# Tuning a minibinder against 3-ketoacyl-ACP reductase

The target is 3-ketoacyl-ACP reductase from Alphaproteobacteria; the sequence used may be a single domain of it.

Target sequence: MDLQLTGKKALVTGSTRGIGLAIAERLALEGADVAICARSGDAVEDAVKALESKGGKAWGRSVDVKDPAALRSWVESAAAALGGVDILVANASALSFGLSIEAFQSAFDVDLIHTVTAVEAVIPHL

Starting binder sequence: HNGIYRNVIYPGEGVLNVVSPNASEEYARRLLEALREALGDRAEVRVRRAPPDVAEIIARSLSQ

Folding the sequences together gives this model.
Amino acid sequence: MDLQLTGKKALVTGSTRGIGLAIAERLALEGADVAICARSGDAVEDAVKALESKGGKAWGRSVDVKDPAALRSWVESAAAALGGVDILVANASALSFGLSIEAFQSAFDVDLIHTVTAVEAVIPHL
Amino acid sequence: HNGIYRNVIYPGEGVLNVVSPNASEEYARRLLEALREALGDRAEVRVRRAPPDVAEIIARSLSQ
Repeated sequence: MDLQLTGKKALVTGSTRGIGLAIAERLALEGADVAICARSGDAVEDAVKALESKGGKAWGRSVDVKDPAALRSWVESAAAALGGVDILVANASALSFGLSIEAFQSAFDVDLIHTVTAVEAVIPHL
Repeated sequence: HNGIYRNVIYPGEGVLNVVSPNASEEYARRLLEALREALGDRAEVRVRRAPPDVAEIIARSLSQ
């Protein structure tokens, strides 16, 4: 199916390995320009090269998404690099919900804080 | 349990759309509440579990 994302600008957090990278690569294959982040600068560099081979513009920075100021700064820089934002994928999230209510609430809060921070930063650029 | 949640956020139809395709109904409700509390009047938020175009991107990506 052709999703017609040519010219769309996508930001993907936690996107240099695993499921996050697969998402970023698929968006690029569908024609989107993609901005990525992860903690490792080397992983970001490798992922940007892989994404550039898919046809769209790719851009990335090393970011600790658990640091709200750094995450917000990354959103601003990514929007500038791509020339706007159409899609945000908040993927850098808690790894599991435990079997207890406390573990579930803790994982939800981590996932939520990262998502809310990225959304707040991206709204001016949508 | 993996607990992997992906949230796809994009503007449209006067609202901020949030697609959370693997979310339980409770997670989606709590996410909507948290976003409304955080954003206030800055945006009207709608959380959906499966809009076709965006959900298909997420679903196809996750199946690889």

Every structure and every binding effect described here is computed by a model, not measured at the bench, and should be read as a prediction.

## Helix 2 beside L3

The first candidate carries one mutation, I57L, on the binder's second helix. Against the incumbent, here the starting design, it is predicted to be neutral, so the starting design stays. I57 sits against the target's L3, while L57 has no steady partner on the target. Isoleucine and leucine are equally greasy and nearly the same size, which may be why so little changes.

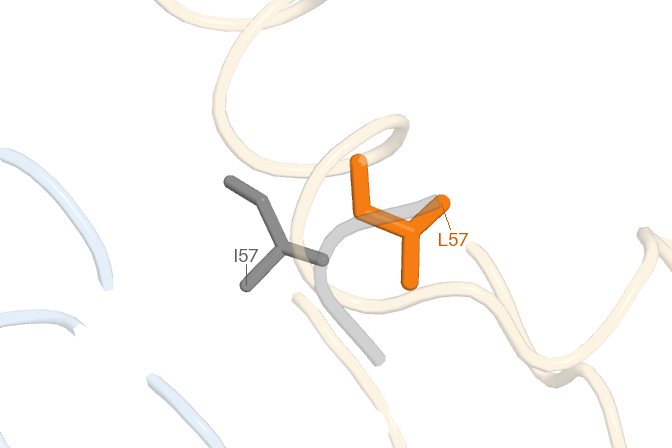
Close-up of the binder mutation I57L, with the old binder laid onto the new pose, the old side chain in gray and the new one in orange; target residues would be blue, but none is close enough to be drawn. Each close-up shows one of several predicted models, with close polar atoms joined by dashes; a bond that most other predictions lack is treated as absent in the text.

## Helix 1 and the first strand

The next candidate combines L31V and A38D, both on the binder's first helix. Predicted affinity falls, and the incumbent stays. In the incumbent, L31 rests on the target's L112 and T115, and A38 makes only light contact with V116 and E120. The model does not place the mutant reliably, so its new contacts can't be read. Valine is shorter than leucine and may cover L112 and T115 less well, but the two mutations aren't separated here.

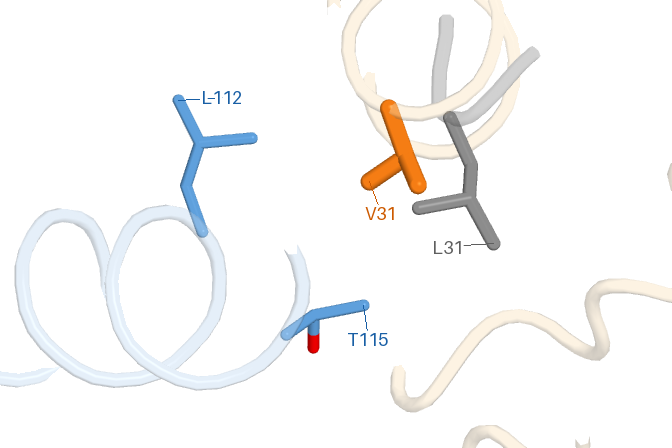
Close-up of the binder mutation L31V, with target residues L112 and T115.

Y10P changes a single residue on the binder's first strand. This candidate is predicted to bind more weakly and is set aside. Y10 only grazes the target's D86 and I87, so there is little side-chain contact to lose. The likelier problem is the backbone: proline has no backbone N–H and often disturbs a strand. That remains an inference, as the model gives no dependable pose for the mutant.

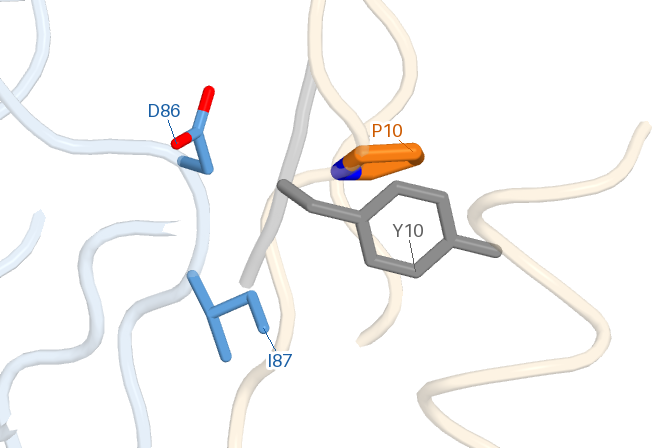
Close-up of the binder mutation Y10P, with target residues D86 and I87.

A38K on helix 1 is now joined by E56V and R60Y on helix 2. The combination is computed to be unfavorable, and the incumbent is unchanged. All three original side chains touch the target only lightly: A38 at V116 and E120, E56 at M1, and R60 at M1, L3 and R26. Again the mutant's pose is too uncertain to interpret. Position 38 has now been given an acid and a base, each in company, and each candidate lost. A charge beside greasy V116 may be unwelcome whatever its sign.

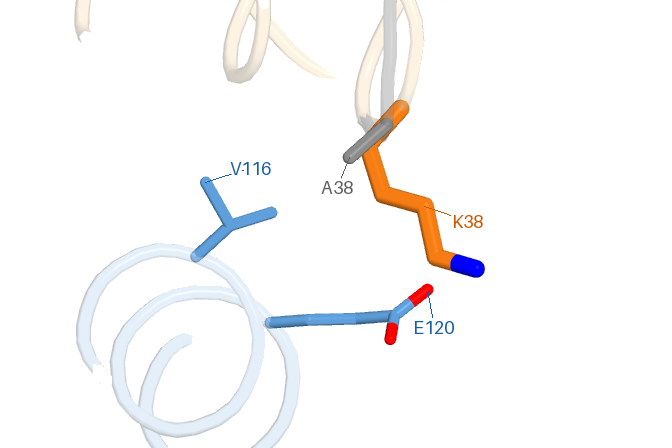
Close-up of the binder mutation A38K, with target residues V116 and E120.

## The end of helix 2 and the N-terminal segment

S61A is a lone mutation near the end of helix 2. Predicted affinity rises, and the candidate becomes the new incumbent. The contacts are slight in both cases: S61 brushes the target's R26, and A61 brushes I87 instead. Alanine drops serine's polar hydroxyl, which plausibly suits a greasy neighbor like I87. With nothing else altered, the predicted gain belongs to this mutation.

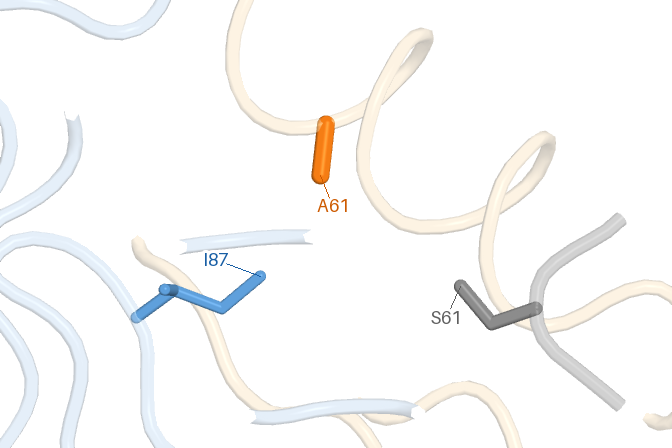
Close-up of the binder mutation S61A, with the old binder laid onto the new pose and target residue I87.

Three mutations then arrive together at the binder's N-terminus: N2P, Y5P and R6Q. The candidate is predicted to bind more tightly, and all three are carried forward. On paper the side chains give up contact. N2 leaves the target's I19 without gaining a steady partner, and Y5 trades its packing on F108 and D111 for a light touch on A90 and D111. Q6 keeps the contacts R6 had with I19 and N91. Elsewhere, the binder's Y27 gains a hydrogen bond to D111. These contacts don't clearly explain the improvement, and it can't be assigned to any one mutation.

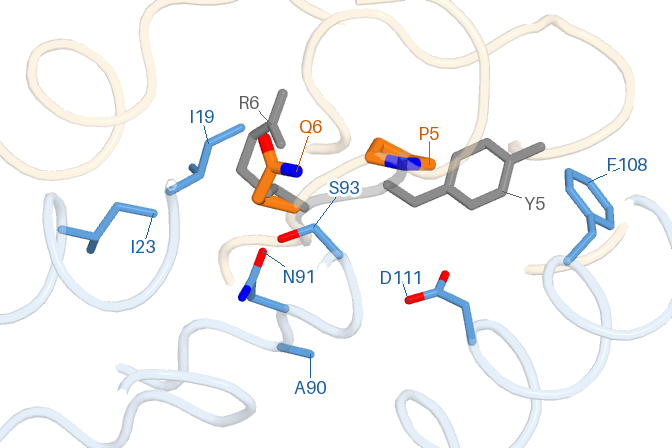
Close-up of the binder mutations R6Q and Y5P, with target residues I19, I23, A90, N91, S93, F108 and D111.

## Strand 1 along L88

The following candidate has I9V and G12H on strand 1 and P21V on strand 2. It is computed to be favorable and becomes the incumbent. Position 9 looks the same before and after: its backbone pairs with the backbone of the target's L88, and its side chain rests on L88 and V119. Neither position 12 nor position 21 has a steady target contact in either version. The interface therefore doesn't show where the gain comes from, and the three mutations share it.

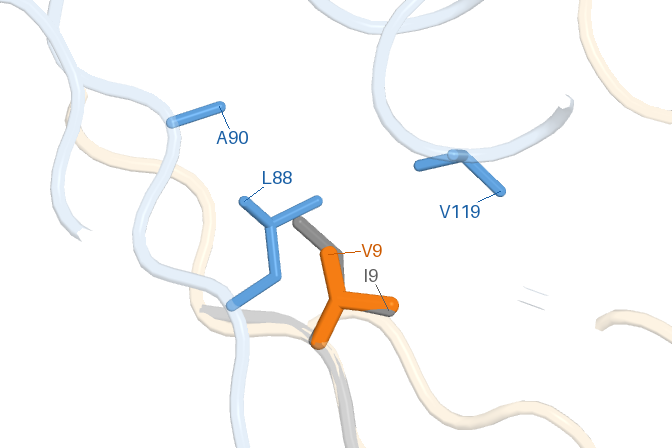
Close-up of the binder mutation I9V, with target residues L88, A90 and V119.

## Helix 1 over V116 and V119

Y27V and L35F on helix 1 are tried with V54F on helix 2. The set is predicted to be neutral, so the incumbent stays. F35 keeps L35's contacts with the target's V116 and V119 and adds T115, while F54 keeps I23 and adds I19. V27 packs on F108 where Y27 packed on L112. In other parts of the binder, I4 gains F108 and L112, and Q6 gains a hydrogen bond to N91, but N7 loses its hydrogen bond to T115 and I58 loses I87. Gains and losses may simply offset each other.

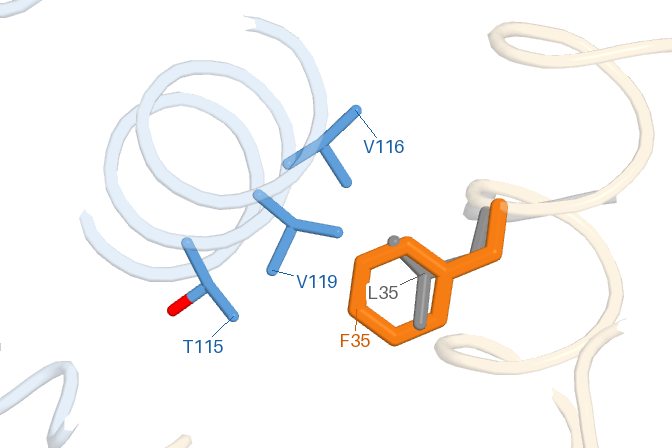
Close-up of the binder mutation L35F, with target residues T115, V116 and V119.

## The strand pairing at A90

N7F and Y10R both fall on strand 1. Predicted affinity falls sharply, and the candidate is dropped. N7 is an anchor in the incumbent: its backbone pairs with that of the target's A90, and the residue also packs on T115 and hydrogen-bonds to it. F7 keeps none of this, and Y10's light touch on D86 and I87 goes too. The whole binder settles differently, with Q6 losing I19 and N91 and V8 losing I87, while P11 and L16 pick up new greasy contacts. Phenylalanine is bulkier than asparagine, and its side chain can't form hydrogen bonds, which probably contributes. Y10R may matter as well.

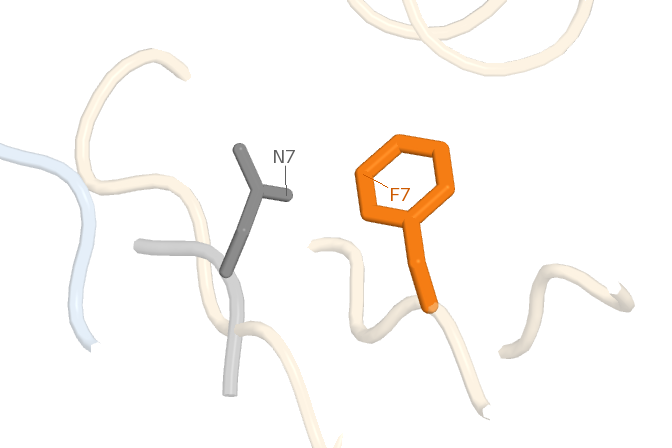
Close-up of the binder mutation N7F, with the old binder laid onto the new pose; no target residue is close enough to be drawn.

## Greasy contacts of both helices

L35N on helix 1 comes with E56D and L62M on helix 2. This candidate is predicted to bind far more weakly, and the incumbent holds. N35 only grazes V116 and V119 on the target, where L35 packed firmly. D56 loses E56's faint contact with M1, and M62 keeps L5, K8 and I87 but loses D86. Putting a polar side chain against two valines is a plausible cause, although the other two mutations can't be excluded.

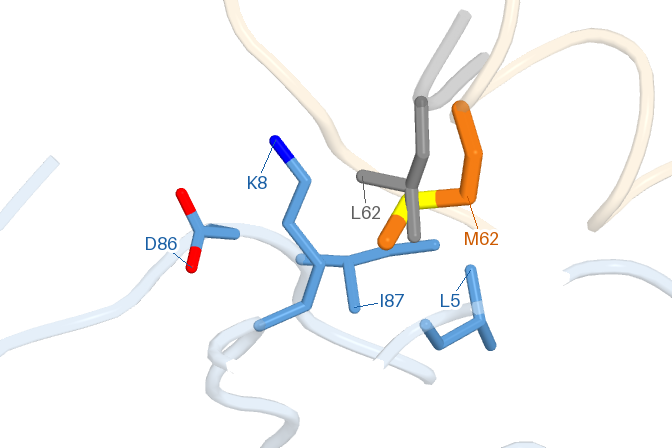
Close-up of the binder mutation L62M, with target residues L5, K8, D86 and I87.

## The salt bridge at E120 and the face of helix 2

R42Y, in a binder loop, is combined with E56W and I58H on helix 2. The result is computed to be unfavorable, and nothing is carried forward. R42 forms a salt bridge with the target's E120, and I58 packs on L27 and I87; their replacements hold no steady contact, and neither does W56. L39 also loses E120 and V54 loses I23, while P2 gains F104 and V8 gains V89. Tyrosine has no positive charge to offer E120, which may account for part of the loss.

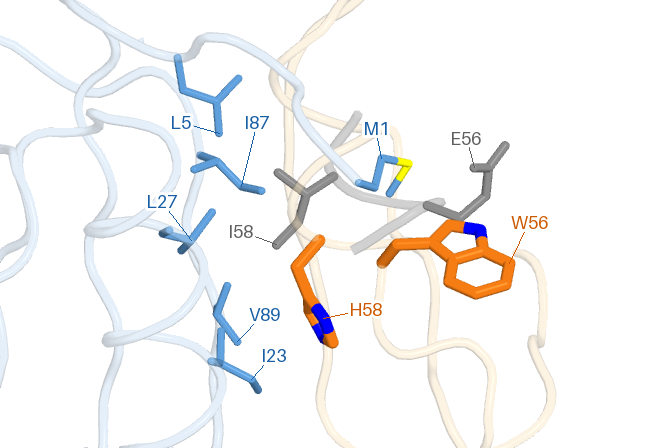
Close-up of the binder mutations I58H and E56W, with target residues M1, L5, I23, L27, I87 and V89.

## The N-terminal loop near D111

P5Y and A61S restore the starting residues at two positions, one in the N-terminal loop and one on helix 2. Predicted affinity falls, so P5 and A61 stay. Y5 actually touches more of the target than P5 does, adding light contacts with A92, F108 and D111, and Q6 gains a hydrogen bond to N91. The only listed loss is L62's packing on K8. The contacts don't account for the result. It does agree with the earlier gain from S61A alone.

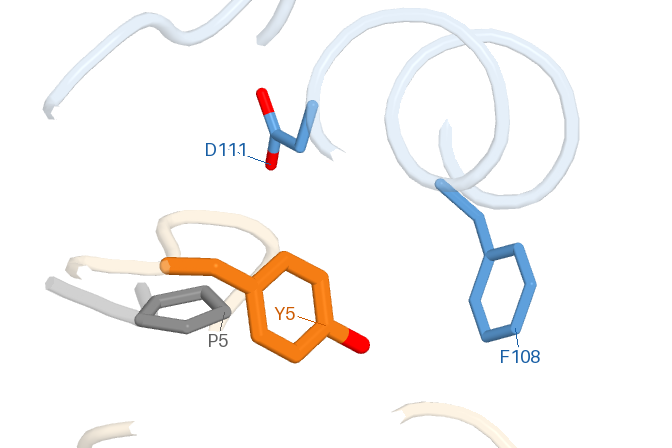
Close-up of the binder mutation P5Y, with target residues F108 and D111.

Position 5 changes again in the next candidate, P5Q, alongside V8M on strand 1 and L31Y on helix 1. It is predicted to be strongly deleterious, and the incumbent stays. P5 lightly touches the target's A90 and N91, V8 packs on I87, and L31 packs on T115. No reliable pose is available for the mutant. Tyrosine is larger than leucine and carries a polar hydroxyl, so it may fit poorly at position 31, where the shorter valine also belonged to a losing candidate.

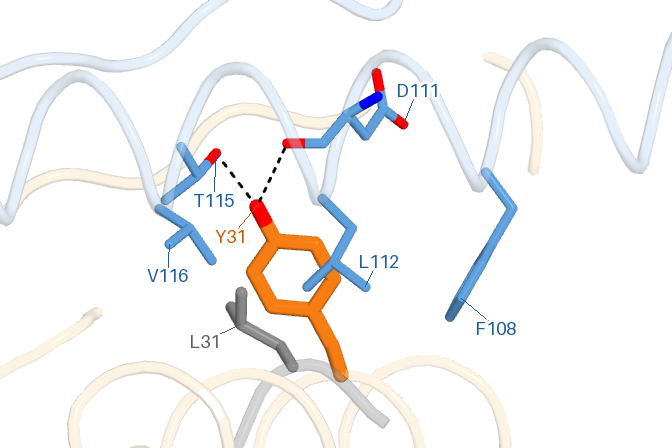
Close-up of the binder mutation L31Y, with target residues F108, D111, L112, T115 and V116.

## L35 and V9, two neighbors of V119

L35A stands alone on helix 1. Predicted affinity drops steeply, and the mutation is rejected. L35 packs on the target's V116 and V119; A35 merely brushes V116 and no longer reaches V119. L62 also loses its packing on K8. The simplest reading is that alanine is too small to cover the two valines. Because this is a single mutation, the predicted loss can be traced to it.

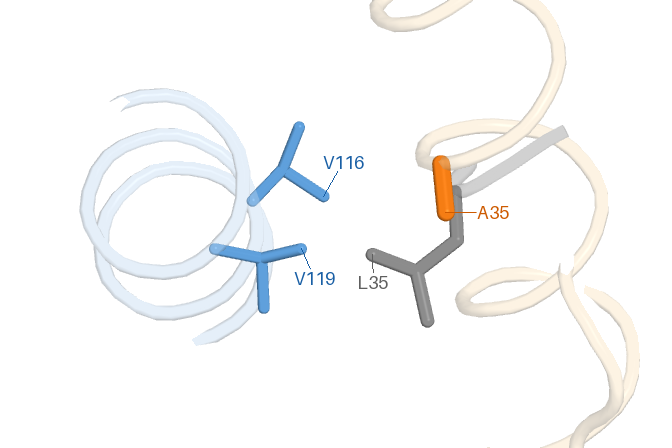
Close-up of the binder mutation L35A, with target residues V116 and V119.

V9Y, also alone, sits on strand 1. The candidate is predicted to bind much more weakly, and V9 remains. Y9 keeps the backbone pairing with the target's L88 and the packing on L88 and V119, and even adds T115. Yet N7 stops packing on T115 and L39 loses E120, while P5 gains backbone pairing with A92 and A55 gains R26. Tyrosine is much larger than valine, so it may crowd its surroundings even as it makes more contact.

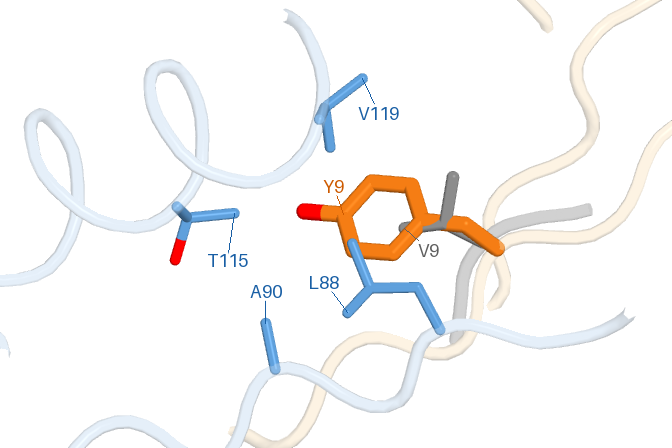
Close-up of the binder mutation V9Y, with target residues L88, A90, T115 and V119.

## The patch at I19 and I23, and the loop by L3

Q6W on strand 1 is paired with S63N near the binder's C-terminus. Predicted affinity rises, and both mutations enter the new incumbent. W6 keeps Q6's packing on the target's I19 and N91 and extends it to I23. N63 uses its side chain to hydrogen-bond to the backbone of L3, where S63 had no steady contact. I58 shifts from I87 to L3. Tryptophan's large aromatic surface is a reasonable match for two isoleucines, but the gain is shared between the two mutations.

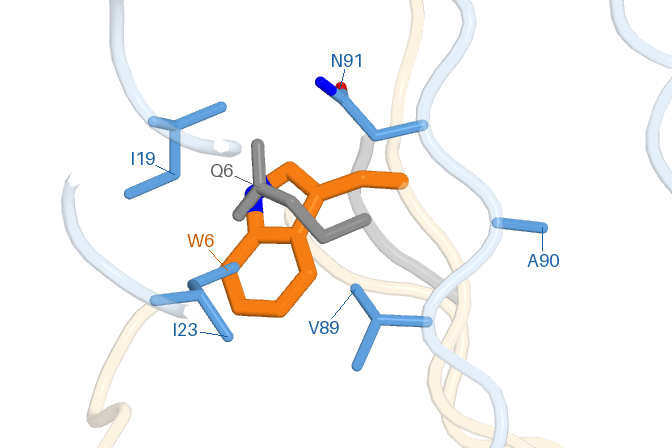
Close-up of the binder mutation Q6W, with target residues I19, I23, V89, A90 and N91.

## Charge at D109 and the ends of the interface

V9L on strand 1, R30H on helix 1 and V54H on helix 2 form the next candidate. It is computed to be highly unfavorable, and the incumbent stays. L9 keeps every contact V9 had. R30, however, forms a salt bridge with the target's D109 and packs on L112, whereas H30 only grazes F108 and L112. H54 packs on I19 instead of I23. Hydrogen bonds from N7 to T115 and from N63 to the L3 backbone also disappear, as does L62's packing on D86. Histidine is a less dependable positive charge than arginine, which may be part of the cause.

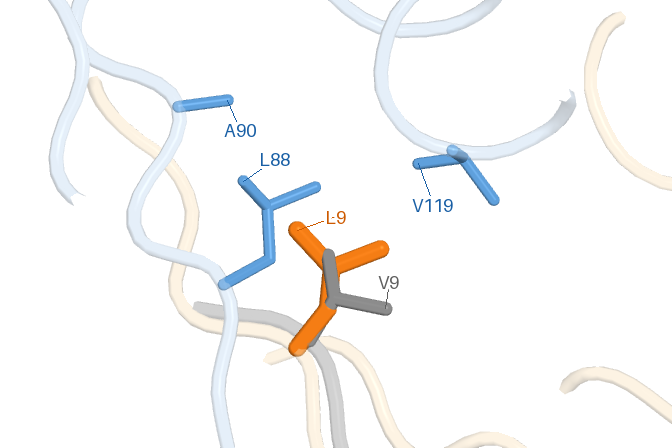
Close-up of the binder mutation V9L, with target residues L88, A90 and V119.

The last candidate joins I4R in the N-terminal loop, V9M on strand 1 and L35F on helix 1. Predicted affinity falls by a wide margin, and the incumbent stands. I4 packs on the target's S96, F104 and D111; R4 packs on L95 instead. M9 and F35 keep the contacts of the residues they replace, but Y27 loses its packing on D111 and N63 its hydrogen bond to the L3 backbone. Swapping a greasy side chain for a charged one beside F104 is a plausible weakness, though the loss can't be pinned on it.

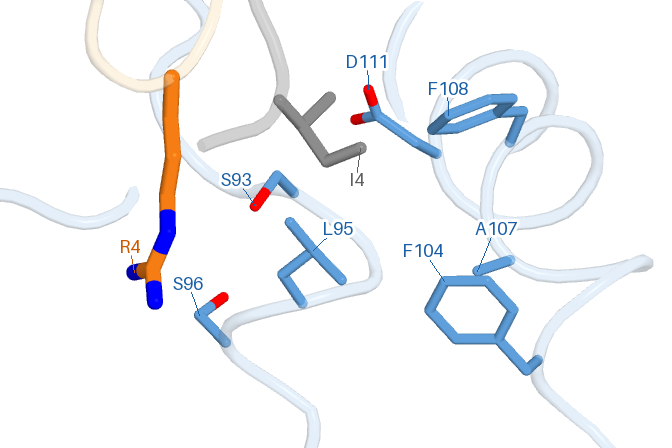
Close-up of the binder mutation I4R, with target residues S93, L95, S96, F104, A107, F108 and D111.

## The final binder

The overall best is the candidate that brought in Q6W and S63N. It differs from the starting design by N2P, Y5P, R6W, I9V, G12H, P21V, S61A and S63N, and it is predicted to bind far more tightly.

Final binder sequence: HPGIPWNVVYPHEGVLNVVSVNASEEYARRLLEALREALGDRAEVRVRRAPPDVAEIIARALNQ

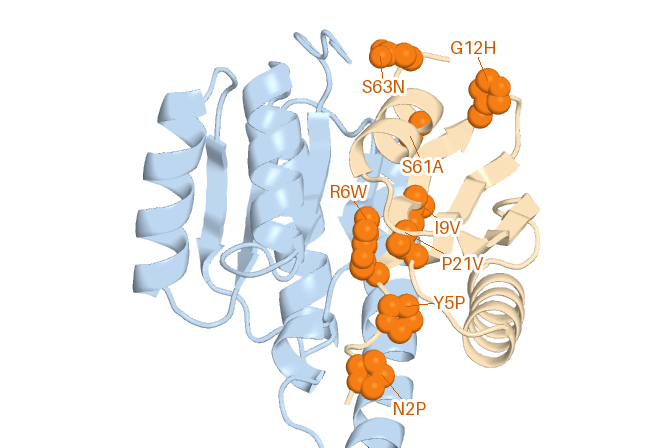
The whole final complex, with the target in pale blue, the binder in pale orange, and the side chains that differ from the start shown as orange spheres.

## What this target wants from a binder

The predictions favor a binder strand that pairs with the target's L88 and A90, flanked by helices that present greasy side chains.

The clearest demand is at position 35, over V116 and V119. Leucine suits it, and alanine alone is predicted to cost a great deal. Asparagine also appears in a losing candidate; phenylalanine is unsettled, with one neutral and one poor result, both in company. Position 9 favors valine: tyrosine alone is strongly unfavorable, and leucine and methionine occur only in losing combinations. Keeping the same contacts is evidently not enough there.

Other preferences are less certain because mutations came together. Leucine at 31 looks better than valine or tyrosine, and isoleucine at 4 better than arginine. At 54 and 58, greasy residues seem safer than histidine. Asparagine at 7 is worth keeping for its ties to A90 and T115. At position 6, a broad aromatic side chain appears to suit I19 and I23, and asparagine at 63 offers a hydrogen bond to the L3 backbone.

Charge seems useful where it meets its opposite: arginine at 30 faces D109, and arginine at 42 faces E120. Charge at 38, near V116, is best avoided on present evidence.

Small changes count too. Alanine at 61 is favored over serine, while proline at 10 is disfavored; both were tested alone. Proline at 5 belongs to the best design, although the contacts don't say why. Position 57 accepts isoleucine or leucine.

The broader lesson is to fill the greasy patches with side chains of the right size, keep the strand pairing and the charge pairs, and not assume that more contacts mean tighter predicted binding.